Target, the fibronectin type-III domain of human ephrin type-A receptor 6: APSLIGVVRKDWASQNSIALSWQAPAFSNGAILDYEIKYYEKEHEQLTYSSTRSKAPSVIITGLKPATKYVFHIRVRTATGYSGYSQKFEFETGDE

Starting nanobody, numbered sequentially along the chain: EVQLVESGGGLVQAGGSLRLSCVASGITFNLDFMAWYRQPPGNERDWVATIIRERTQYADSVKGRFTVSRDNAKNTLYLQMNSLEPEDTATYYCWDLRRQIWGQGTLVTVSS

The predicted pose of the binder on its target:
């Protein structure tokens, strides 16, 4: 299985978006196909997870609430399977 | 309105080099959050390289052969492609991560 995604950075945020980047896993067991980013609003953790995919080790997440904390974790997909999820990272959108 | 226009594509023999340009026009902005993607014929668009501020990242298939750079004074993003292989044949697109806009693409064909 691929190694876990390590540090995730917030590159910027607006009132309704957050841009993230990370490094590709140090070891993968096959070509990297994409990354799956799961996230949820911190104060509503039990309601729903949202997810999106990116082929790059970066993503912009849109449609977020202003001044709101979100929790993110990421895994990589290869032809042979998924890594485990990264640790959870908490980032906040900007004010309106 | 921001627009991205790629250029520099063409036909090149394997082992050759090309430099692609992506010119940003419209509202003044920096090119701190940019990427290159490519779409081989009949395939999905794939990630090639990202430049985020001063950090660059490359897909394994191009690492060591391609270099992304930018010139903010000219509002231009570059992709230097060396040691080209037939598998590099694709339409190359620049992507602005912040504004989520694509350029129109420039075709690169690498013959054997």
């Amino acid at each position: 299985a691929p190694s876990l995604i390590g540090v995730v950075r917030k590159d910027w945020a607006s009132q309704n978006s957050i841009a993230l980047s990370w490094q590709a896993p140090a070891f993968s067991n096959g070509a990297i196909l994409d990354y799956e980013i799961k996230y949820y609003e911190k104060e509503h953790e039990q309601l729903t997870y949202s997810s999106t995919r990116s082929k790059a080790p970066s993503v912009i997440i849109t449609g977020l609430k202003p001044a709101t904390k979100y929790v993110f974790h990421i895994r990589v997909r290869t032809a042979t399977g998924y890594s485990g999820y990264s640790q959870k990272f908490e980032f906040e959108t900007g004010d309106e | 309105e921001v627009q991205l226009v790629e250029s520099g594509g063409g036909l090149v023999q394997a082992g050759g080099s090309l430099r692609l340009s992506c010119v940003a026009s419209g509202i003044t902005f920096n090119l701190d959050f940019m990427a290159w993607y490519r779409q081989p014929p009949g395939n999905e668009r794939d990630w090639v390289a990202t430049i985020i501020r001063e950090r660059t990242q490359y897909a394994d298939s191009v690492k060591g052969r391609f270099t992304v750079s930018r010139d903010n004074a000219k509002n231009t993003l570059y992709l230097q492609m060396n040691s080209l292989e037939p598998e590099d044949t694709a339409t190359y697109y620049c992507w602005d991560l912040r504004r989520q806009i694509w350029g129109q693409g420039t075709l690169v064909t690498v013959s054997s």

All structures and binding effects described here were computed, and none was measured.

## Round 1: T28K

T28K, in CDR1, was predicted to bind about as well as the starting nanobody and was not kept. Neither threonine nor lysine made steady contact with the target, so the added charge probably had nothing to act on.

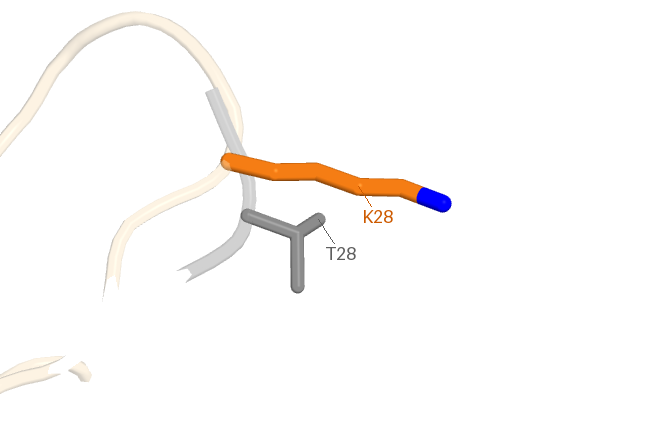
The T28K site, with no target residue near enough to draw; close-ups show old side chains in gray, new ones in orange and target residues in blue. Only one of the repeated predictions is pictured each time, with dashes for its possible hydrogen bonds; the text counts only contacts that most of the models share.

## Round 2: R55Y

R55Y, in CDR2, was computed to be unfavorable. Arginine had formed a salt bridge with the target's Asp11 and a hydrogen bond to Ser21, while lying against the like-charged Arg9. Tyrosine only grazed Ser21. Losing those polar contacts apparently cost more than was gained by removing the repulsion.

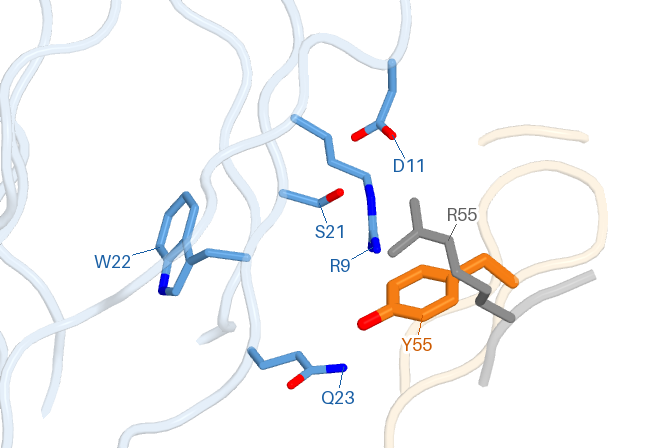
R55Y with the target's Arg9, Asp11, Ser21, Trp22 and Gln23.

## Round 3: T50D/R55K

The CDR2 pair T50D/R55K was predicted to bind far worse, and the variant could not be placed reliably on the target. Thr50 had sat at the edge of the target's Ala56 and Ser58, where aspartate would have no charged partner. Lysine kept the charge at 55 but lacked arginine's broad hydrogen-bonding group. Either edit could have been responsible.

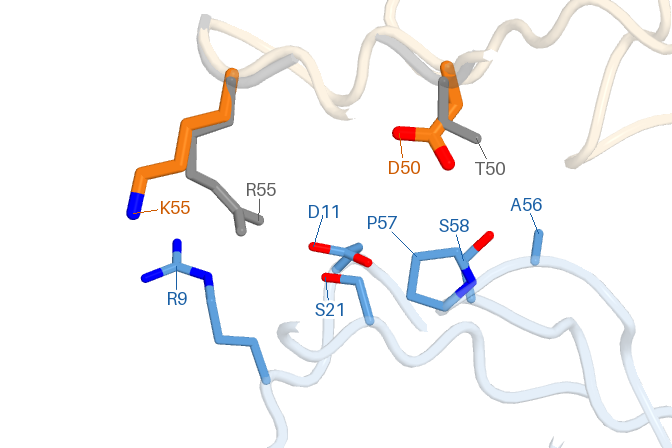
T50D/R55K laid onto the earlier pose, near the target's Arg9, Asp11, Ser21, Ala56 and Ser58.

## Round 4: I52Y

With I52Y in CDR2, the nanobody was predicted to bind worse. Isoleucine had rested against the target's Asp11, whereas tyrosine lay against Ser21 and Ser58 and hydrogen-bonded to the latter. Contact with the target's Ile60 also passed from the binder's Gln100 to Leu97. The new hydrogen bond did not seem to repay the rearrangement, and the starting design remained the running best.

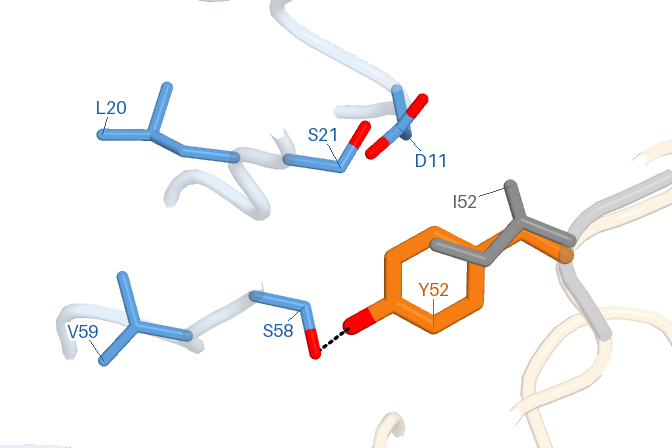
I52Y among the target's Asp11, Leu20, Ser21, Ser58 and Val59.

## Round 5: F33V

The CDR1 edit F33V was computed to be strongly unfavorable. Phenylalanine had covered the target's Asp11 and Trp12, and valine made no lasting contact. It was probably too short to reach them, leaving the tryptophan less well buried.

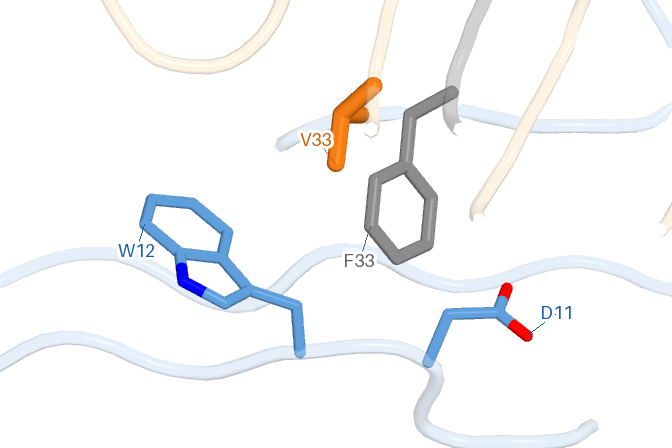
F33V beside the target's Asp11 and Trp12.

## Round 6: I52F/Q100E

I52F/Q100E left predicted binding about the same and was not carried forward. Phe52 kept the contact with the target's Asp11 and spread across Ala19 to Ser21 and Ser58 to Ile60. In CDR3, Glu100 gave up glutamine's packing against Ile60 and merely brushed Thr62.

The binder's Phe33 shifted from Asp11 to Ile60, and its Gln57 gained hydrogen bonds to Ser58 and the Pro57 backbone. A gain from one edit may have offset a loss from the other, but the pair could not show this.

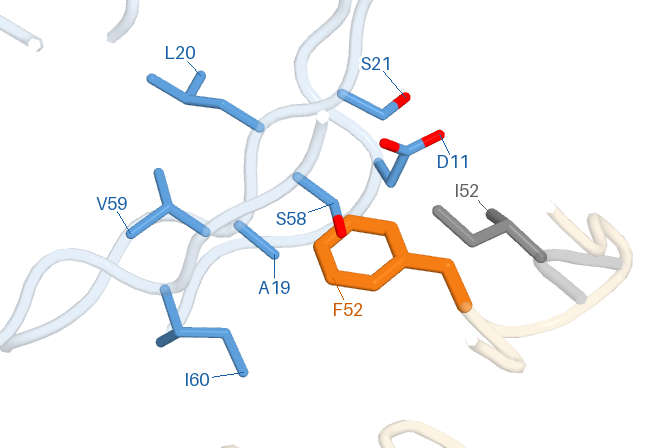
I52F with the target's Asp11, Ala19 to Ser21 and Ser58 to Ile60.

## Round 7: L97M

L97M, in CDR3, was predicted to bind better and became the running best. Both leucine and methionine made only glancing contact with the target's Ser58 and Ile60, so the contacts did not explain the gain. The flexible, unbranched side chain may simply have fitted more easily.

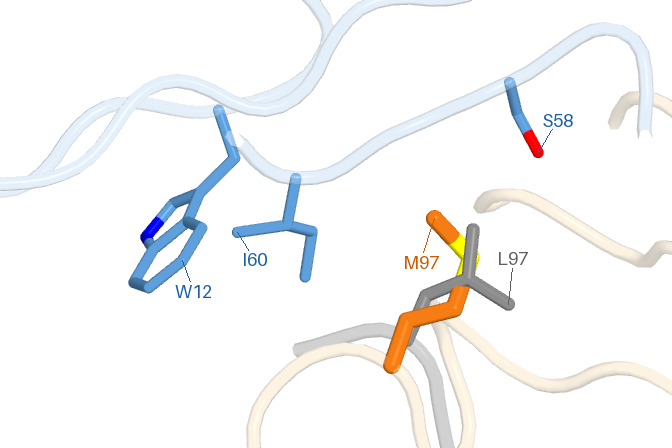
L97M near the target's Trp12, Ser58 and Ile60.

## Round 8: I52V

Trimming position 52 with I52V was computed to be unfavorable. Valine still touched the target's Asp11, as isoleucine had. The contacts offered no clear cause, although a side chain shorter by one carbon may have filled the space less well.

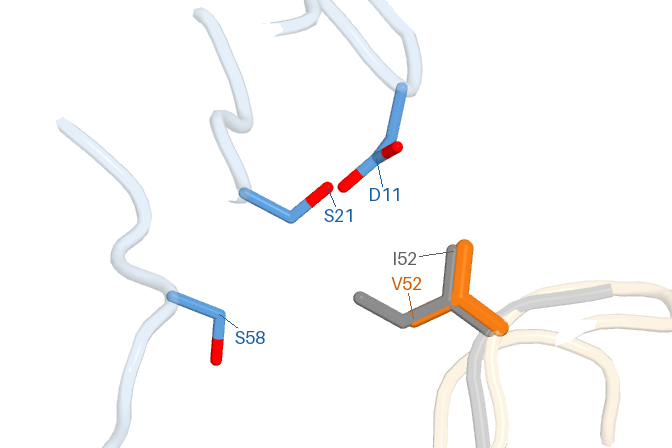
I52V with the target's Asp11, Ser21 and Ser58.

## Round 9: M97R

M97R was predicted to bind worse than the running best. Where methionine had skimmed the target's Ser58 and Ile60, arginine formed a salt bridge with Asp11, leaned on Trp12 and hydrogen-bonded to the Leu20 backbone. These contacts looked attractive, but perhaps did not cover the cost of taking a charged group out of water. Met97 stayed.

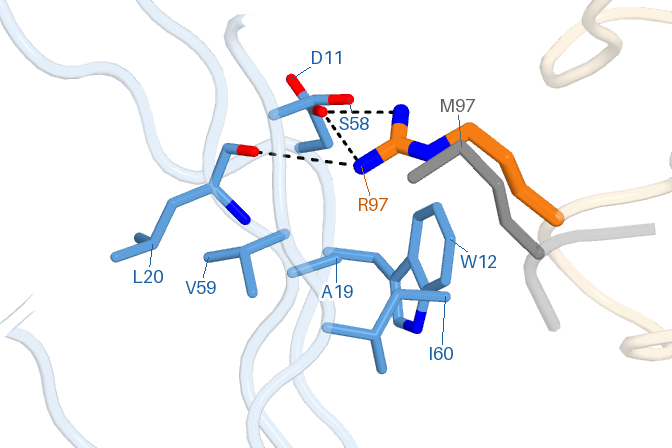
M97R among target residues including Asp11, Trp12, Leu20, Ser58 and Ile60.

## Round 10: T50L

T50L was computed to be favorable and joined L97M in the running best. Threonine had hardly reached the target's Ala56 and Ser58, while leucine settled against Pro57, whose nonpolar ring suits a hydrocarbon partner. The binder's Gln57 also gained contact with the target's Gln23 and a hydrogen bond to the Ala24 backbone, suggesting that CDR2 as a whole sat more snugly.

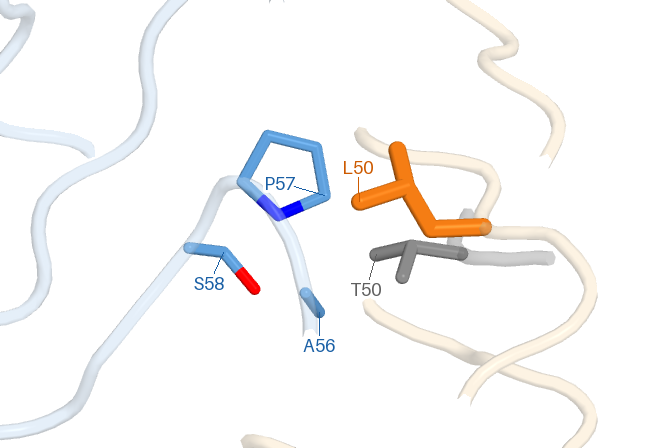
T50L beside the target's Ala56, Pro57 and Ser58.

## Round 11: F33I

For F33I, predicted binding was essentially unchanged, and the edit was set aside. Isoleucine kept phenylalanine's contact with the target's Asp11 but lost Trp12. Meanwhile the binder's Leu50 closed onto Ser58 and Met97 onto Ile60, which may have compensated. This differed from the large loss with valine, though Leu50 and Met97 had been absent then.

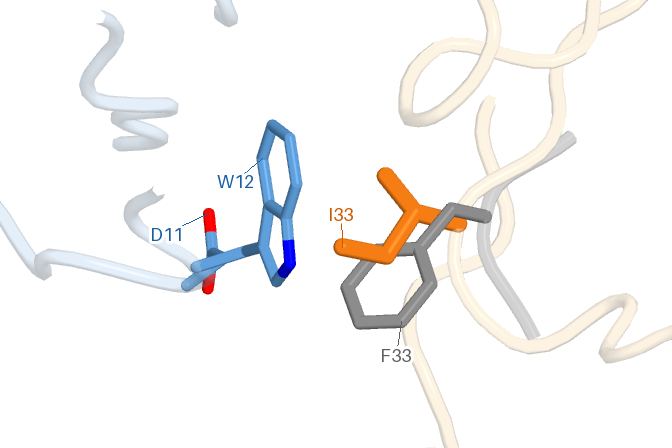
F33I with the target's Asp11 and Trp12.

## Round 12: F33M

F33M was computed to be roughly neutral, so Phe33 remained. Methionine held on to the target's Trp12 and let go of Asp11, while the binder's Met97 gained packing against Ala19, Ser58 and Val59. An aromatic ring at 33 thus seemed dispensable when another sizeable nonpolar side chain replaced it and its neighbors could adjust.

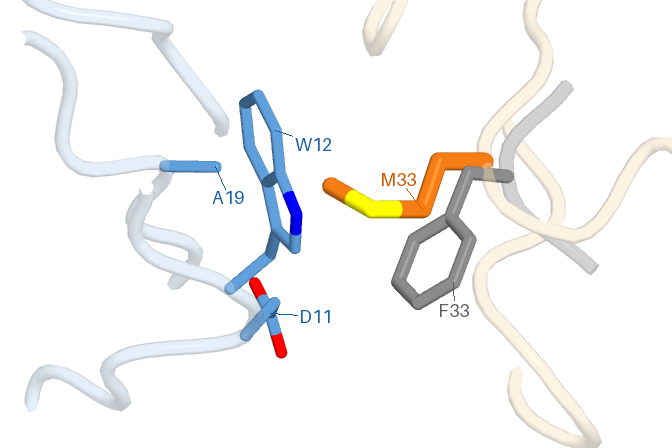
F33M near the target's Asp11, Trp12 and Ala19.

## Round 13: R55D

The charge reversal R55D was predicted to bind about the same and was not adopted. In the running best at this stage, Arg55 lay against the target's Arg9, like charge beside like, and aspartate turned that into a salt bridge. With both Arg9 and Asp11 in this region of the target, either charge could plausibly find a partner and meet some repulsion. The neutral tyrosine of round 2 could pair with neither charge.

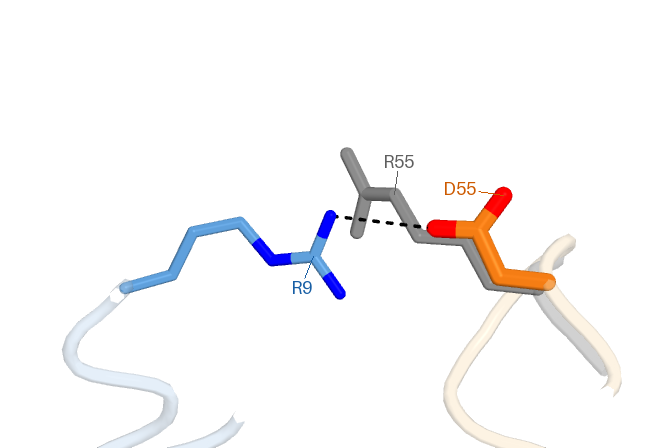
R55D beside the target's Arg9.

## Round 14: F33E

With F33E, the design was predicted to bind far worse, and no dependable bound arrangement emerged. Phenylalanine had lain over the target's Asp11 and Trp12. Glutamate in its place would bring a negative charge next to the aspartate and remove nonpolar cover from the tryptophan, a likely reason for the loss.

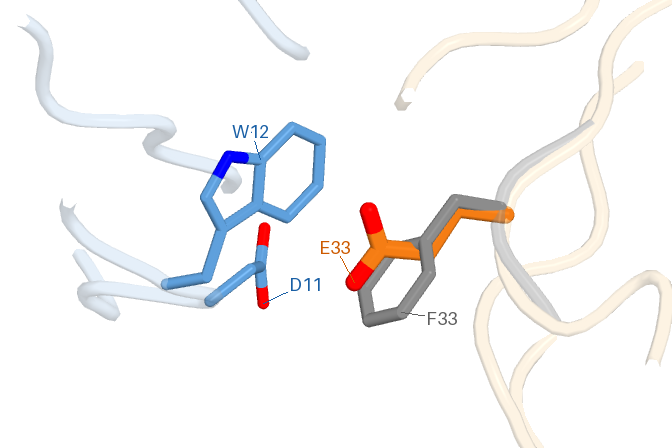
F33E laid onto the earlier pose, with the target's Asp11 and Trp12.

## Round 15: F33L/R98I

F33L/R98I was computed to be favorable, and both edits entered the running best. Leu33 touched the target's Asp11, Trp12 and Ala19 only lightly, where phenylalanine had pressed against Asp11 and Trp12. In CDR3, Ile98 took over arginine's contact with Trp12, offering the indole ring an uncharged partner.

The binder's Leu50 gained packing against Ser58, Met97 against Ser58 and Ile60, and Arg55 no longer pressed on Arg9. The nonpolar side chains may have settled better as a group, but neither edit could be credited alone.

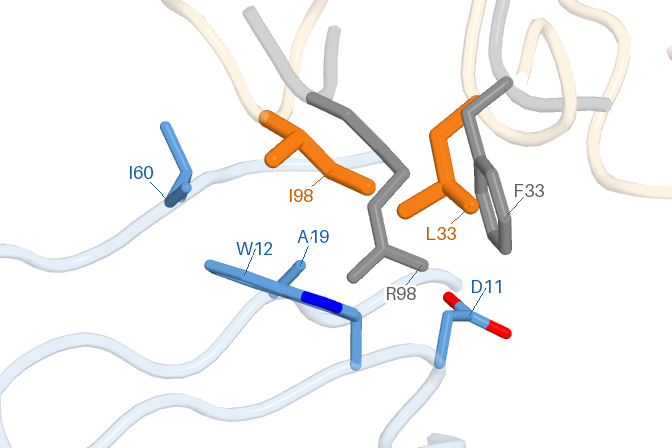
F33L/R98I with the target's Asp11, Trp12, Ala19 and Ile60.

## Round 16: L50T/I98L

Together, L50T/I98L were predicted to bind worse. Thr50 gave up leucine's packing against the target's Pro57 and Ser58, while Leu98 met Trp12 just as isoleucine had. The binder's Gln57 lost its contacts with Gln23 and Ala24, and Met97 lost Ser58. New contacts from the binder's Leu33 to Trp12 and Asp46 to Lys55 did not make up the difference. The reversal of round 10's gains pointed toward L50T, though I98L was not tested alone.

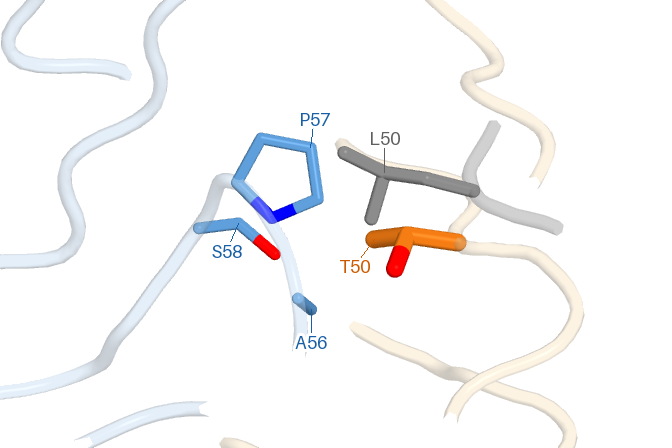
L50T beside the target's Ala56, Pro57 and Ser58.

## Round 17: I98V

I98V made no appreciable difference to predicted binding, and Ile98 was retained. Valine preserved the contact with the target's Trp12, suggesting that a smaller branched hydrocarbon was enough here.

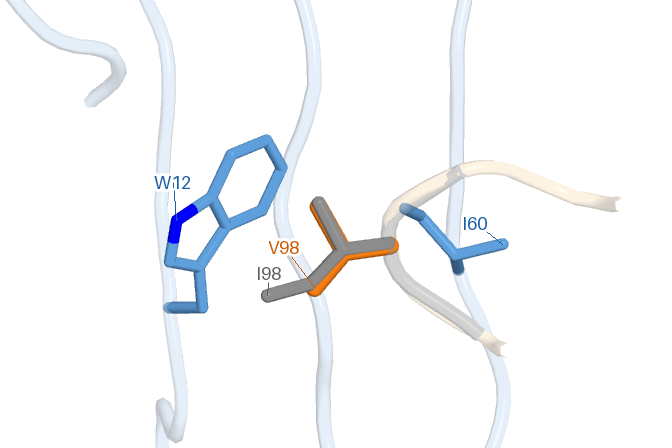
I98V near the target's Trp12 and Ile60.

## Round 18: I52Y

On the current running best, I52Y was computed to be strongly unfavorable. Tyrosine kept isoleucine's contact with the target's Asp11 and added a hydrogen bond to its backbone, but the binder's Arg53 lost its own bond to that backbone. Leu50 also came away from the target's Pro57, although the binder's Asp46 gained a salt bridge with Lys55. As in round 4, tyrosine appeared to win a hydrogen bond at the price of disturbing the surrounding fit.

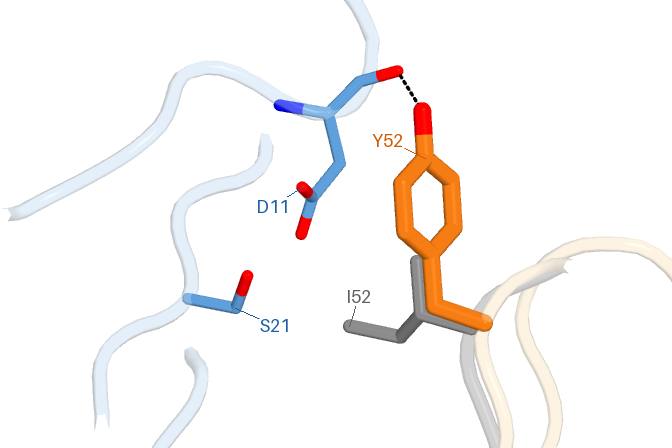
I52Y with the target's Asp11 and Ser21.

## The overall best design

The best design came from round 15, carried F33L/T50L/L97M/R98I and was predicted to bind far better than the starting nanobody, with a confidently modelled interface.

Final sequence: EVQLVESGGGLVQAGGSLRLSCVASGITFNLDLMAWYRQPPGNERDWVALIIRERTQYADSVKGRFTVSRDNAKNTLYLQMNSLEPEDTATYYCWDMIRQIWGQGTLVTVSS

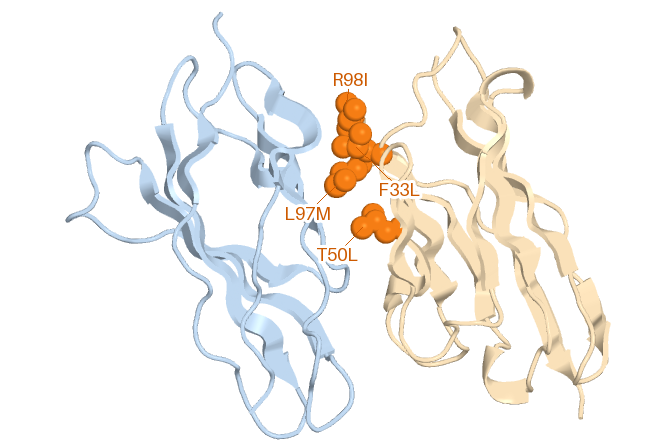
The final complex, with the target in pale blue, the binder in pale orange and the side chains that differ from the start as orange spheres.

## What the target wants from a binder

The predictions favored nonpolar side chains along the target's Pro57 to Ile60 and over Trp12. The binder's Leu50 covered Pro57 and Ser58, Met97 covered Ser58 to Ile60, and Gln100 also met Ile60. Isoleucine or valine at 98 served against Trp12. Position 33 accepted phenylalanine, isoleucine or methionine, as well as leucine alongside Ile98.

Around the target's Asp11, the predictions favored isoleucine at 52 over valine or tyrosine; phenylalanine was tolerated when paired with Q100E. Position 55 did better with a charge than with tyrosine, and Arg55 finally paired with Asp11 and Ser21.

Other contacts came from binder residues that were never edited, so their preferences remained untested. Arg53 bonded to the Asp11 backbone, and Gln57 to the backbones of Trp22 and Ala24. In the framework, Glu44 formed a salt bridge with the target's Lys55, Arg45 held it through a backbone hydrogen bond, and Trp47 lay across Lys55 to Pro57.

The predictions argued against valine or glutamate at 33, arginine at 97 and the T50D/R55K pair. An added hydrogen bond or salt bridge was no guarantee of better computed binding, and every retained edit placed a nonpolar, nonaromatic side chain at the interface.